The starting design was a 74-residue minibinder against a GLPGLI family protein from Cytophagales, possibly a single domain of it. All structures were computed, and every effect on binding reflects a prediction model's judgment of the interface rather than a measurement.

Target sequence: MKHLFYFLFCVLISHIAFTQNFGTRIEAKYSIKEISPDKKQSLIVGKVFYDLNKETLIHNQTFPREQFLVFKDTAAYIVLNDSVMRTSSSAMTVGFSIYHLLLKNEMDDFGLSKMGFRLMDVEEVGNQVVSKWKHPASEEGYVAITQSEGLLEGIIFYKKKGEPLVKQYFKEHQKVGRYMFPMKIYEIIHTPLGDNKKITTHSDIKIDDFEDEAAIYSVFDDVILPVIRSGQIH

Starting design: DDDDDDDDDEFDVITLILQRALNLTGGFPTLDSFLALAEGYFDDPEDFLKFRRYIRSNYGDLFDDEEEEEEEEE

Modelled complex:
Amino acid sequence: MKHLFYFLFCVLISHIAFTQNFGTRIEAKYSIKEISPDKKQSLIVGKVFYDLNKETLIHNQTFPREQFLVFKDTAAYIVLNDSVMRTSSSAMTVGFSIYHLLLKNEMDDFGLSKMGFRLMDVEEVGNQVVSKWKHPASEEGYVAITQSEGLLEGIIFYKKKGEPLVKQYFKEHQKVGRYMFPMKIYEIIHTPLGDNKKITTHSDIKIDDFEDEAAIYSVFDDVILPVIRSGQIH
Amino acid sequence: DDDDDDDDDEFDVITLILQRALNLTGGFPTLDSFLALAEGYFDDPEDFLKFRRYIRSNYGDLFDDEEEEEEEEE
């Protein structure tokens, strides 16, 4: 009788684990510190919300001002004091965000294969794997991805061999359900005027598929879309 | 079609790369930050100017809507 009970309990646990959270939503507190080439600093603080099924990314910013940034499809919107302004059109996609790539399980190639990049080389250096990715339409530009123990550690966008444009480093990975989320992201953008540095820090990360429709996700349909349909924005 | 759109294809890839780099956390790219990064991509300033014109023609509603007369007769 005990053995049958243990067998049934193991089957039940296995069933529960199999149905355990494939996350469709991410929410987290975040801060972004940016240091411009002239050493001026800025800080943004808020909460980020991403819904995979709606393909909607929302920043609820509380500092330096209270506003919503809503990224949907290829457009971005600012909602400030009930006013709506469109800030981008075809140059922006939620598919570029780390939140989308994480939930789609596209962190290994950083979504590059879906963007038409081809894997050109893979090298193992100690405990690291370095892959080189190149788009056929790019003459000399390429992307290098570094992974260690299956975790994304870094991405370098190269103008050409030996000439980096952007470096992105992913640190302090935290396990959240079946996901490993980089809680701290360092970015260095090399410009003719010097380096622009950006440090993104996350806390209180939650990845879930069970929550009711949160009011924050209704902002596009309830606030933005009516303004678009009225012709007040393009 | 056999149009000379090869530059446009490369410019679209460069735009993808730069947007990818600037929008990792869904940040709010400014025209200045985008153009500063794009300028660093090109060795030849004339190629950057071609790219900037391409961006204005194909992404103008996003970045800059200034009307500037390029061809004033001498």

The binder's first helix lay across a hydrophobic surface, with its Arg20 reaching among target Phe96, Leu101, Phe110, Met115 and Phe157. In the following loop, binder Leu24 paired backbones with target Ile98. The second helix rested on target Leu165, Ile189 and Pro192, and just beyond it binder Asp43 formed salt bridges with target Lys159 and Lys160. Each design below mutated the reference, meaning the best binder so far, which was initially this one.

## Design 1

Ala21Phe/Leu37Gly decreased predicted affinity. In the first helix, the new phenylalanine extended alanine's contact with target Val166 to Phe110, Val143, Ile155 and Phe157. In the second, glycine lost leucine's hold on target Leu165 and only grazed Ile189. That loss, or glycine's poor fit to a helix, may have outweighed the ring's gains.

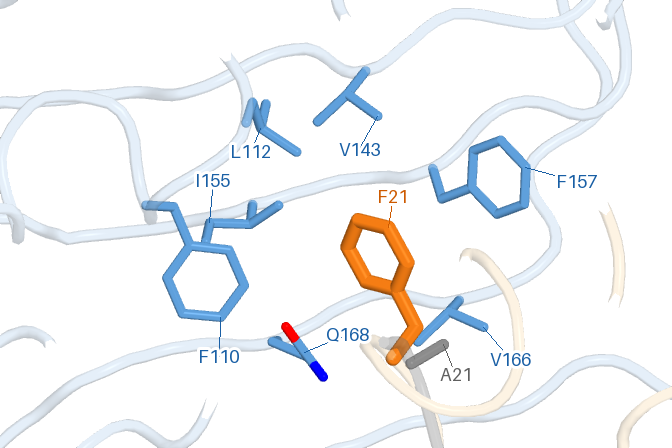
Ala21Phe near target Phe110, Phe157 and Val166, with the old side chain gray, the new one orange and target residues blue. Throughout, dashed lines are the polar contacts of just the one model drawn; the text goes by what most predictions agree on, which may be fewer bonds.

## Design 2

With Val13Asn/Thr25Lys, computed binding went down sharply. Valine in the first helix had touched target His135, while the loop threonine had touched target Thr200 and hydrogen-bonded to His59 through its backbone. The variant could not be placed reliably, so contacts could not explain the drop.

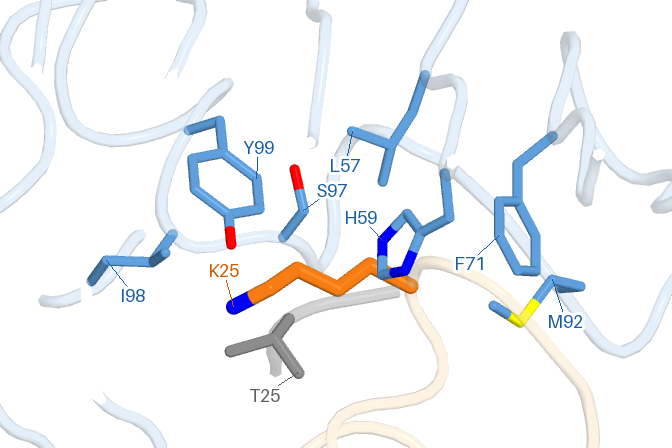
Thr25Lys laid onto the earlier pose, near target His59, Ile98 and Tyr99.

## Design 3

Glu10Ser/Arg20Leu/Asn23Asp/Asp43Leu was predicted to be very damaging, and its placement was uncertain. It removed a possible repulsion from target Glu139, but also the arginine's hydrogen bonds to the target backbone and the salt bridges to target Lys159 and Lys160. It also put a charge where asparagine had met target Met92. No single cause could be separated out.

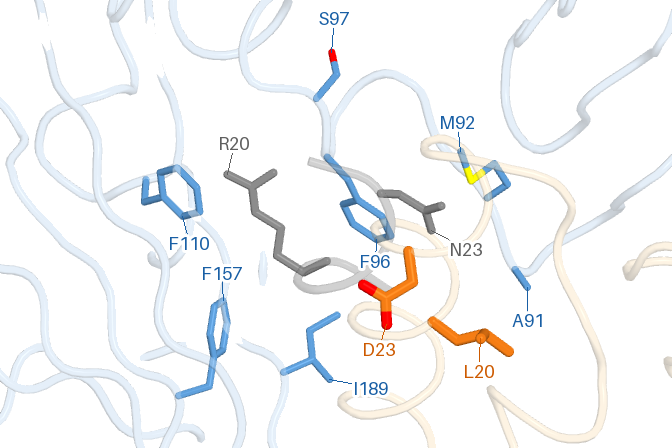
Arg20Leu and Asn23Asp laid onto the earlier pose, near target Met92, Phe96 and Phe110.

## Design 4

Ala21Tyr/Tyr59Leu came out behind in the prediction. Alanine had sat against target Val166, and the third-helix tyrosine had only brushed target Ser90. No dependable pose emerged, though a second setback involving a ring at binder position 21 suggested that bulk might suit it poorly.

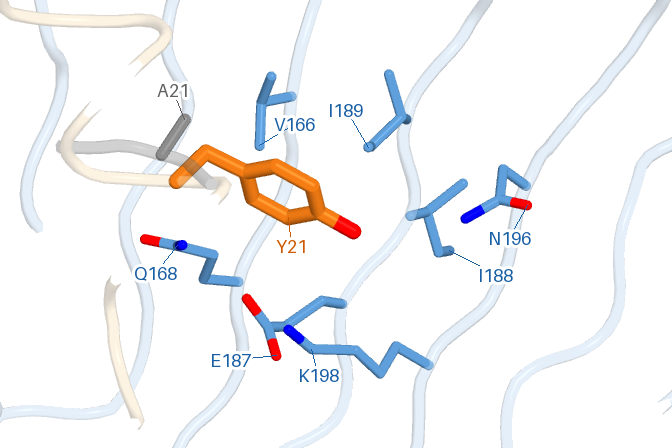
Ala21Tyr near target Val166, Gln168 and Ile189.

## Design 5

Asp6Lys/Gly27Gln increased predicted affinity. The loop glycine had hardly reached the target, whereas glutamine lay against target Ile32 and His59 and hydrogen-bonded to the histidine. The lysine, replacing an aspartate with no lasting contact, just reached target Glu139. Glutamine's mix of packing and polar bonding was the likelier contributor, though it was not tested alone. This design became the reference.

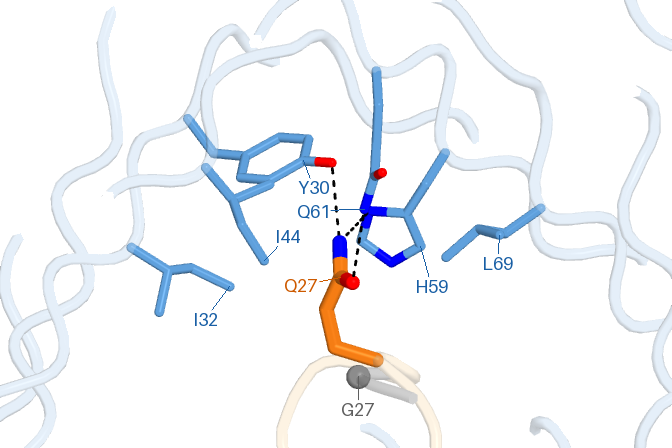
Gly27Gln beside target Ile32 and His59.

## Design 6

Arg20Met/Asp61Lys was predicted to be tolerated, with little change, and the reference stayed. Methionine gave up arginine's hydrogen bond to the backbone of target Phe110, but still lay against Phe96, Phe110 and Phe157 and added Leu112. A long, flexible hydrophobic chain could apparently stand in for arginine. In the third helix, lysine lost the backbone hydrogen bond to target Ser89.

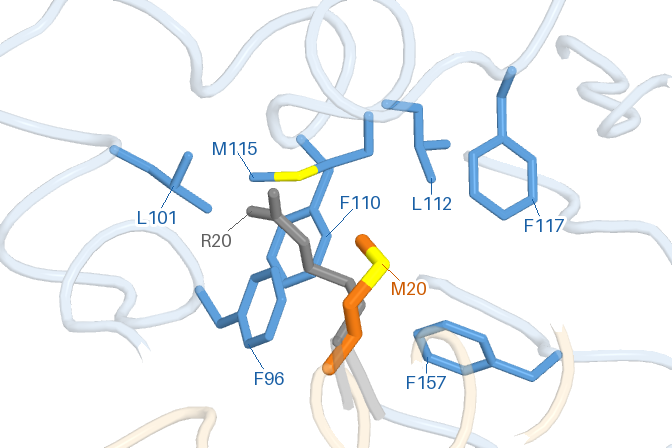
Arg20Met among target Phe96, Phe110, Leu112 and Phe157.

## Design 7

Computed binding went up with Ile17Met/Ala36Leu. In the first helix, methionine kept isoleucine's contacts with target Phe117 and Phe157 and also reached Val143. In the second, leucine covered target Thr191, Pro192 and Leu193, where alanine had made no lasting contact. Either could have helped by burying more hydrophobic surface, and both were carried into the new reference.

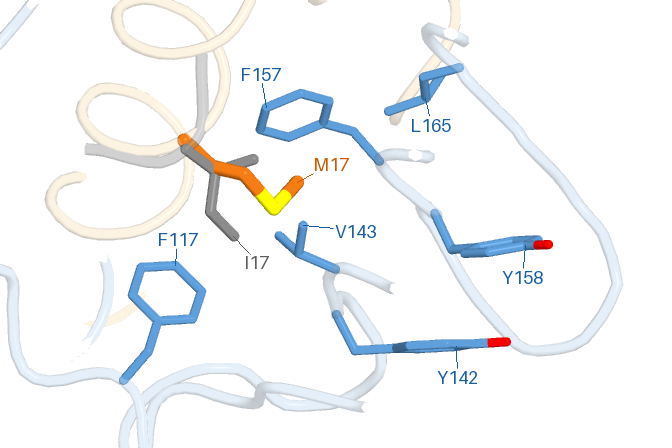
Ile17Met near target Phe117, Val143 and Phe157.

## Design 8

Asn23Ser/Leu24Ile/Phe28Pro/Thr30Ser came out ahead in the prediction and became the reference. All these mutations lay in the loop after the first helix. Ser23 added target Thr93 to the existing Phe96 contact. Ile24 kept the backbone pairing with target Ile98 and now also nestled against that residue, while leaving Glu187. Pro28 retained only target Phe71 from phenylalanine's broader patch, and binder position 30 stayed clear of the target. Binder Gly26 gained a backbone hydrogen bond to target Thr93, so a better-seated loop may explain the gain.

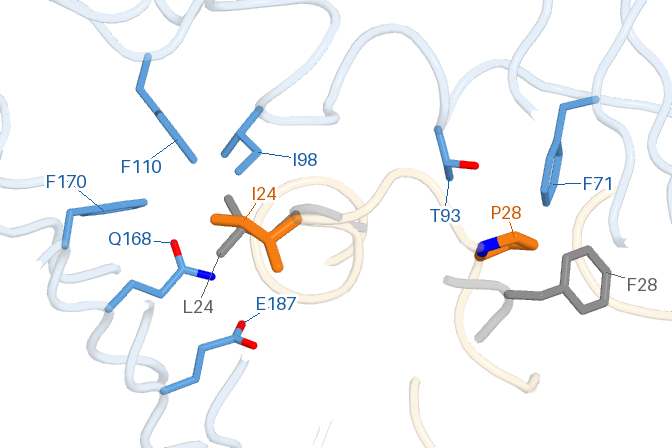
Leu24Ile and Phe28Pro with target Phe71, Ile98, Phe110 and Phe170.

## Design 9

Thr25Arg/Asp64Thr left predicted affinity about the same and was not kept. Arginine preserved the backbone hydrogen bond to target His59, adding contact with Ile32, a salt bridge to Glu187 and a hydrogen bond to Thr200. Repulsion from nearby target Lys198 may have offset these. Binder position 64 only skimmed the target, before and after.

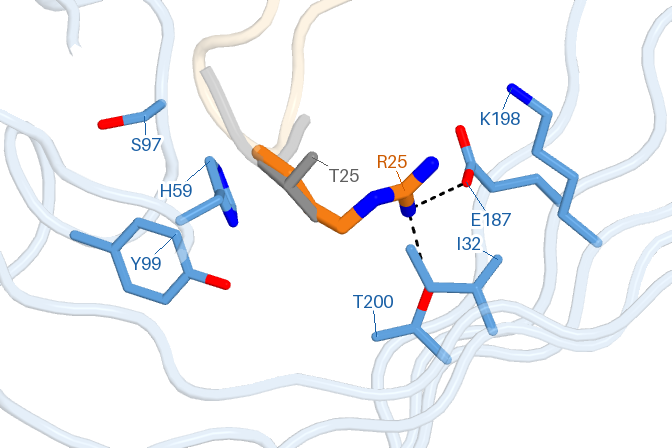
Thr25Arg near target His59, Glu187, Lys198 and Thr200.

## Design 10

Predicted affinity decreased steeply with Ser23Pro/Pro28Ala/Tyr41Ala/Asp65Glu. Both changed positions in the first loop switched to target Met92, abandoning Thr93, Phe96 and Phe71. Ala41 lost tyrosine's contact with target Lys159, and binder position 65 lost its faint contacts. Binder Arg20 also lost its hydrogen bonds to the target backbone, suggesting that moving the proline had disturbed the end of the first helix.

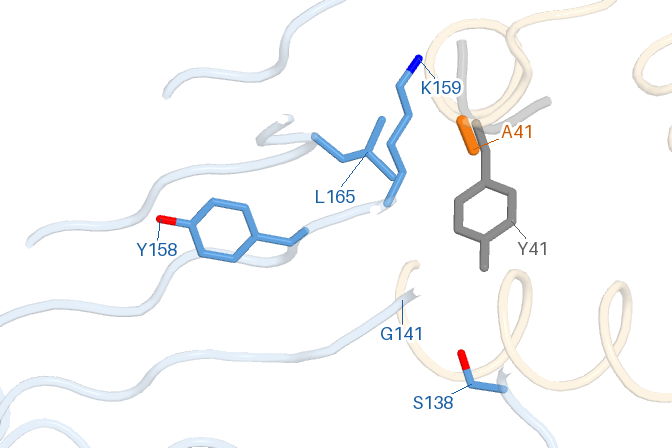
Tyr41Ala beside target Lys159 and Leu165.

## Design 11

Met17Trp/Ile24Asp/Gly26Tyr/Gln27Ser was predicted to be very harmful, and the binder shifted on the target. Asp24 lost isoleucine's backbone pairing with target Ile98 and its contacts with Phe110, Phe170 and Ile185, a hydrophobic pocket probably ill suited to a charge. Ser27 lost the hydrogen bond to target His59, and Trp17 traded target Val143 for Tyr158. Tyr26 hydrogen-bonded to target Tyr99 and His202 without rescuing the design.

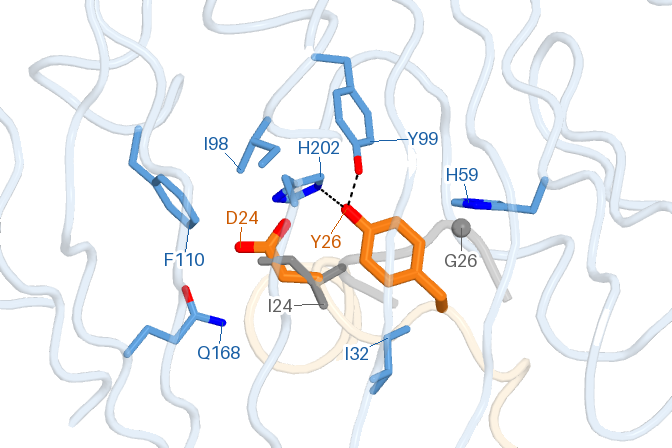
Gly26Tyr and Ile24Asp near target His59, Ile98 and Tyr99, with the old binder laid onto the new pose.

## Design 12

Arg20Leu/Leu37Met brought computed binding down. Met37 touched the same target residues as leucine had, which pointed toward the other mutation. Leu20 kept target Phe96 and Phe157 but lost Leu101, Phe110, Met115 and the hydrogen bonds to the target backbone. Since methionine had been tolerated there without such bonds, leucine's shorter, branched shape was a plausible cause.

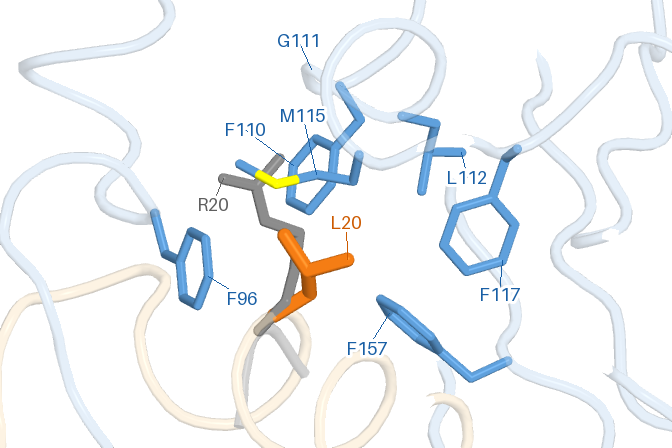
Arg20Leu among target Phe96, Phe110, Met115 and Phe157.

## Design 13

Pro29Phe/Glu39Gln came out roughly level in the prediction and was not adopted. Phenylalanine reached target Ala91 and Met92 from a previously unengaged loop position, and glutamine rested on target Pro192 as glutamate had. Losses elsewhere, including binder Met17's contact with target Val143, may have cancelled any gain.

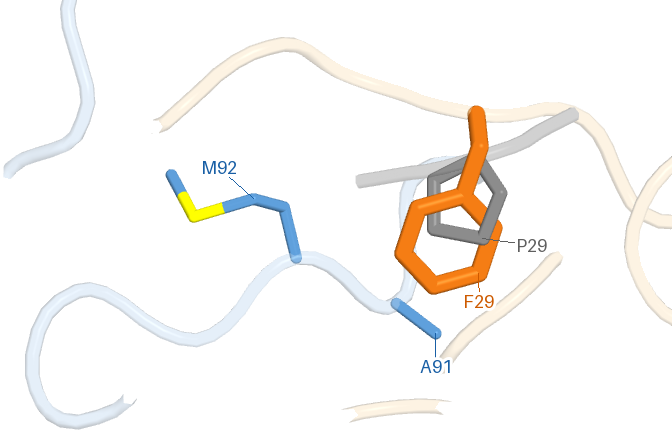
Pro29Phe beside target Ala91 and Met92.

## Design 14

Thr25Arg/Leu37Val was predicted to be harmless but no better, so the reference stood. Arginine again bridged to target Glu187 while sitting close to Lys198. Valine kept target Ile189 but fell short of Leu165 and Val166, suggesting that a smaller hydrophobic residue could suffice, at least alongside the arginine.

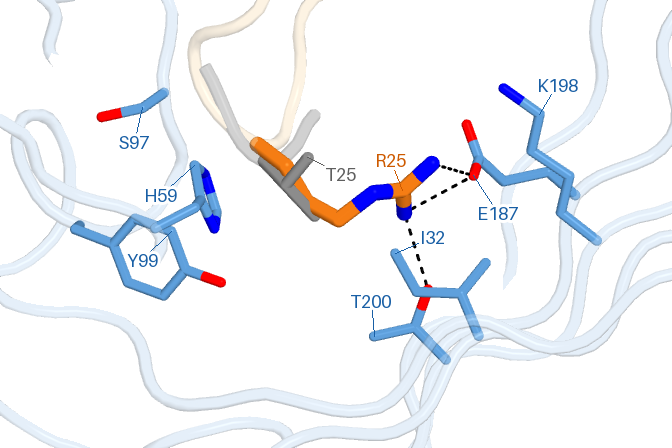
Thr25Arg with target Ile32, Glu187 and Lys198.

## Design 15

Computed binding hardly moved with Ser23Gly/Leu62Tyr, and neither mutation was retained. Glycine loosened the contacts with target Thr93 and Phe96. In the third helix, tyrosine lost leucine's contacts with target Ser90 and Met92 and the backbone hydrogen bond to Ser88. These interactions therefore seemed to contribute little.

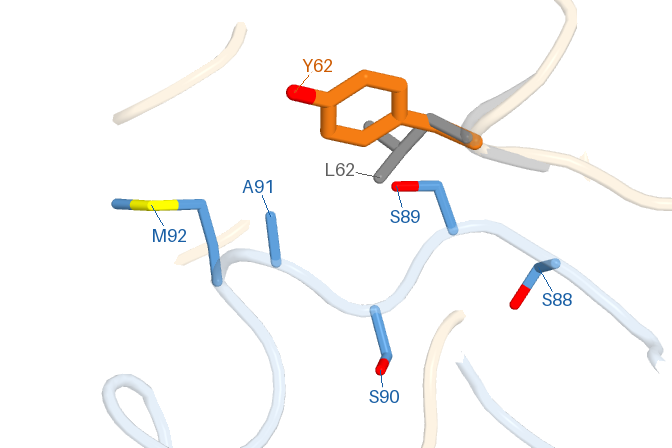
Leu62Tyr near target Ser88, Ser90 and Met92.

## Design 16

Gly26Tyr/Gly40Tyr was predicted to be damaging. Tyr26 met target His59 but lost glycine's backbone hydrogen bond to Thr93, and neighboring binder Gln27 left target Leu69. Tyr40 kept the backbone hydrogen bond to target Lys159 and added contacts with Leu165, His190, Thr191 and Pro192. The loop may have needed glycine's backbone freedom more than extra packing.

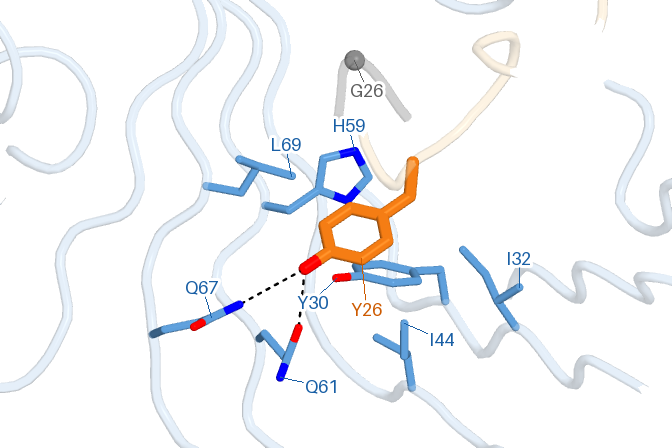
Gly26Tyr near target His59 and Leu69, with the old binder laid onto the new pose.

## Design 17

Val13Leu/Thr25Tyr/Tyr41Gln/Asp64Thr decreased predicted affinity. Leu13 added target Ala137 and Ser138 to the His135 contact, and Tyr25 spread across target Ile32, Ile98, Tyr99, Ile185, Thr200 and His202. Binder position 64 remained marginal. Gln41 lost tyrosine's contact with target Leu165, and binder Met17 lost target Val143. Those losses may have mattered, but the contacts did not clearly explain the result.

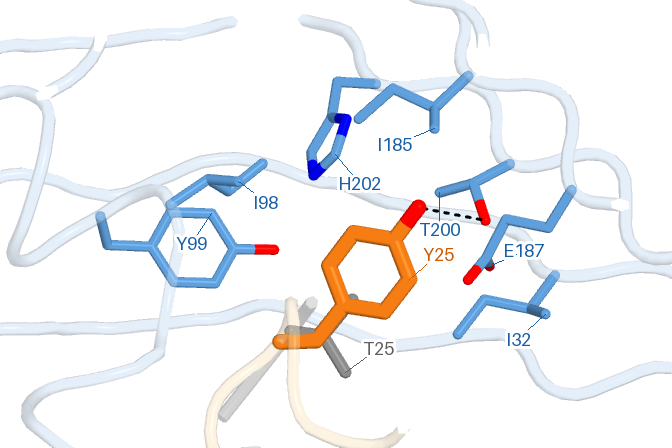
Thr25Tyr among target Ile32, Ile98, Tyr99 and His202.

## Final design

Design 8 was the best overall, carrying Asp6Lys/Ile17Met/Asn23Ser/Leu24Ile/Gly27Gln/Phe28Pro/Thr30Ser/Ala36Leu. Its predicted binding was far better than that of the starting design, and its interface was modelled with confidence.

Final sequence: DDDDDKDDDEFDVITLMLQRALSITGQPPSLDSFLLLAEGYFDDPEDFLKFRRYIRSNYGDLFDDEEEEEEEEE

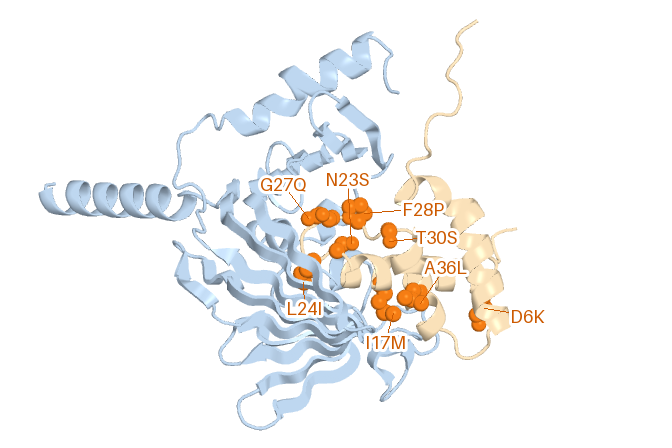
The final complex, with the target pale blue, the binder pale orange and side chains that differ from the start as orange spheres.

## What the target wants

The predictions favored a long side chain at binder position 20, arginine or methionine, among target Phe96, Phe110 and Phe157, flanked by Met17 and a small Ala21. In the loop, they favored a branched hydrophobic residue at 24 in the target's Ile98 and Phe170 pocket, glycine at 26, glutamine at 27 to engage target His59, and proline at 28. Along the second helix, the best design used Leu36, Leu37 and Tyr41 to cover target Leu165 and the stretch from Ile189 to Leu193, followed by an acidic residue at 43 facing target Lys159 and Lys160.

Designs fared worse in the predictions with leucine at binder position 20, aromatic rings at 21 or 26, proline at 23, aspartate at 24, glycine at 37 or no ring at 41. Because mutations always came in groups, these assignments remain inferences. Added contacts alone were a poor guide, and the predictions favored extra packing that left the first helix and its loop well seated.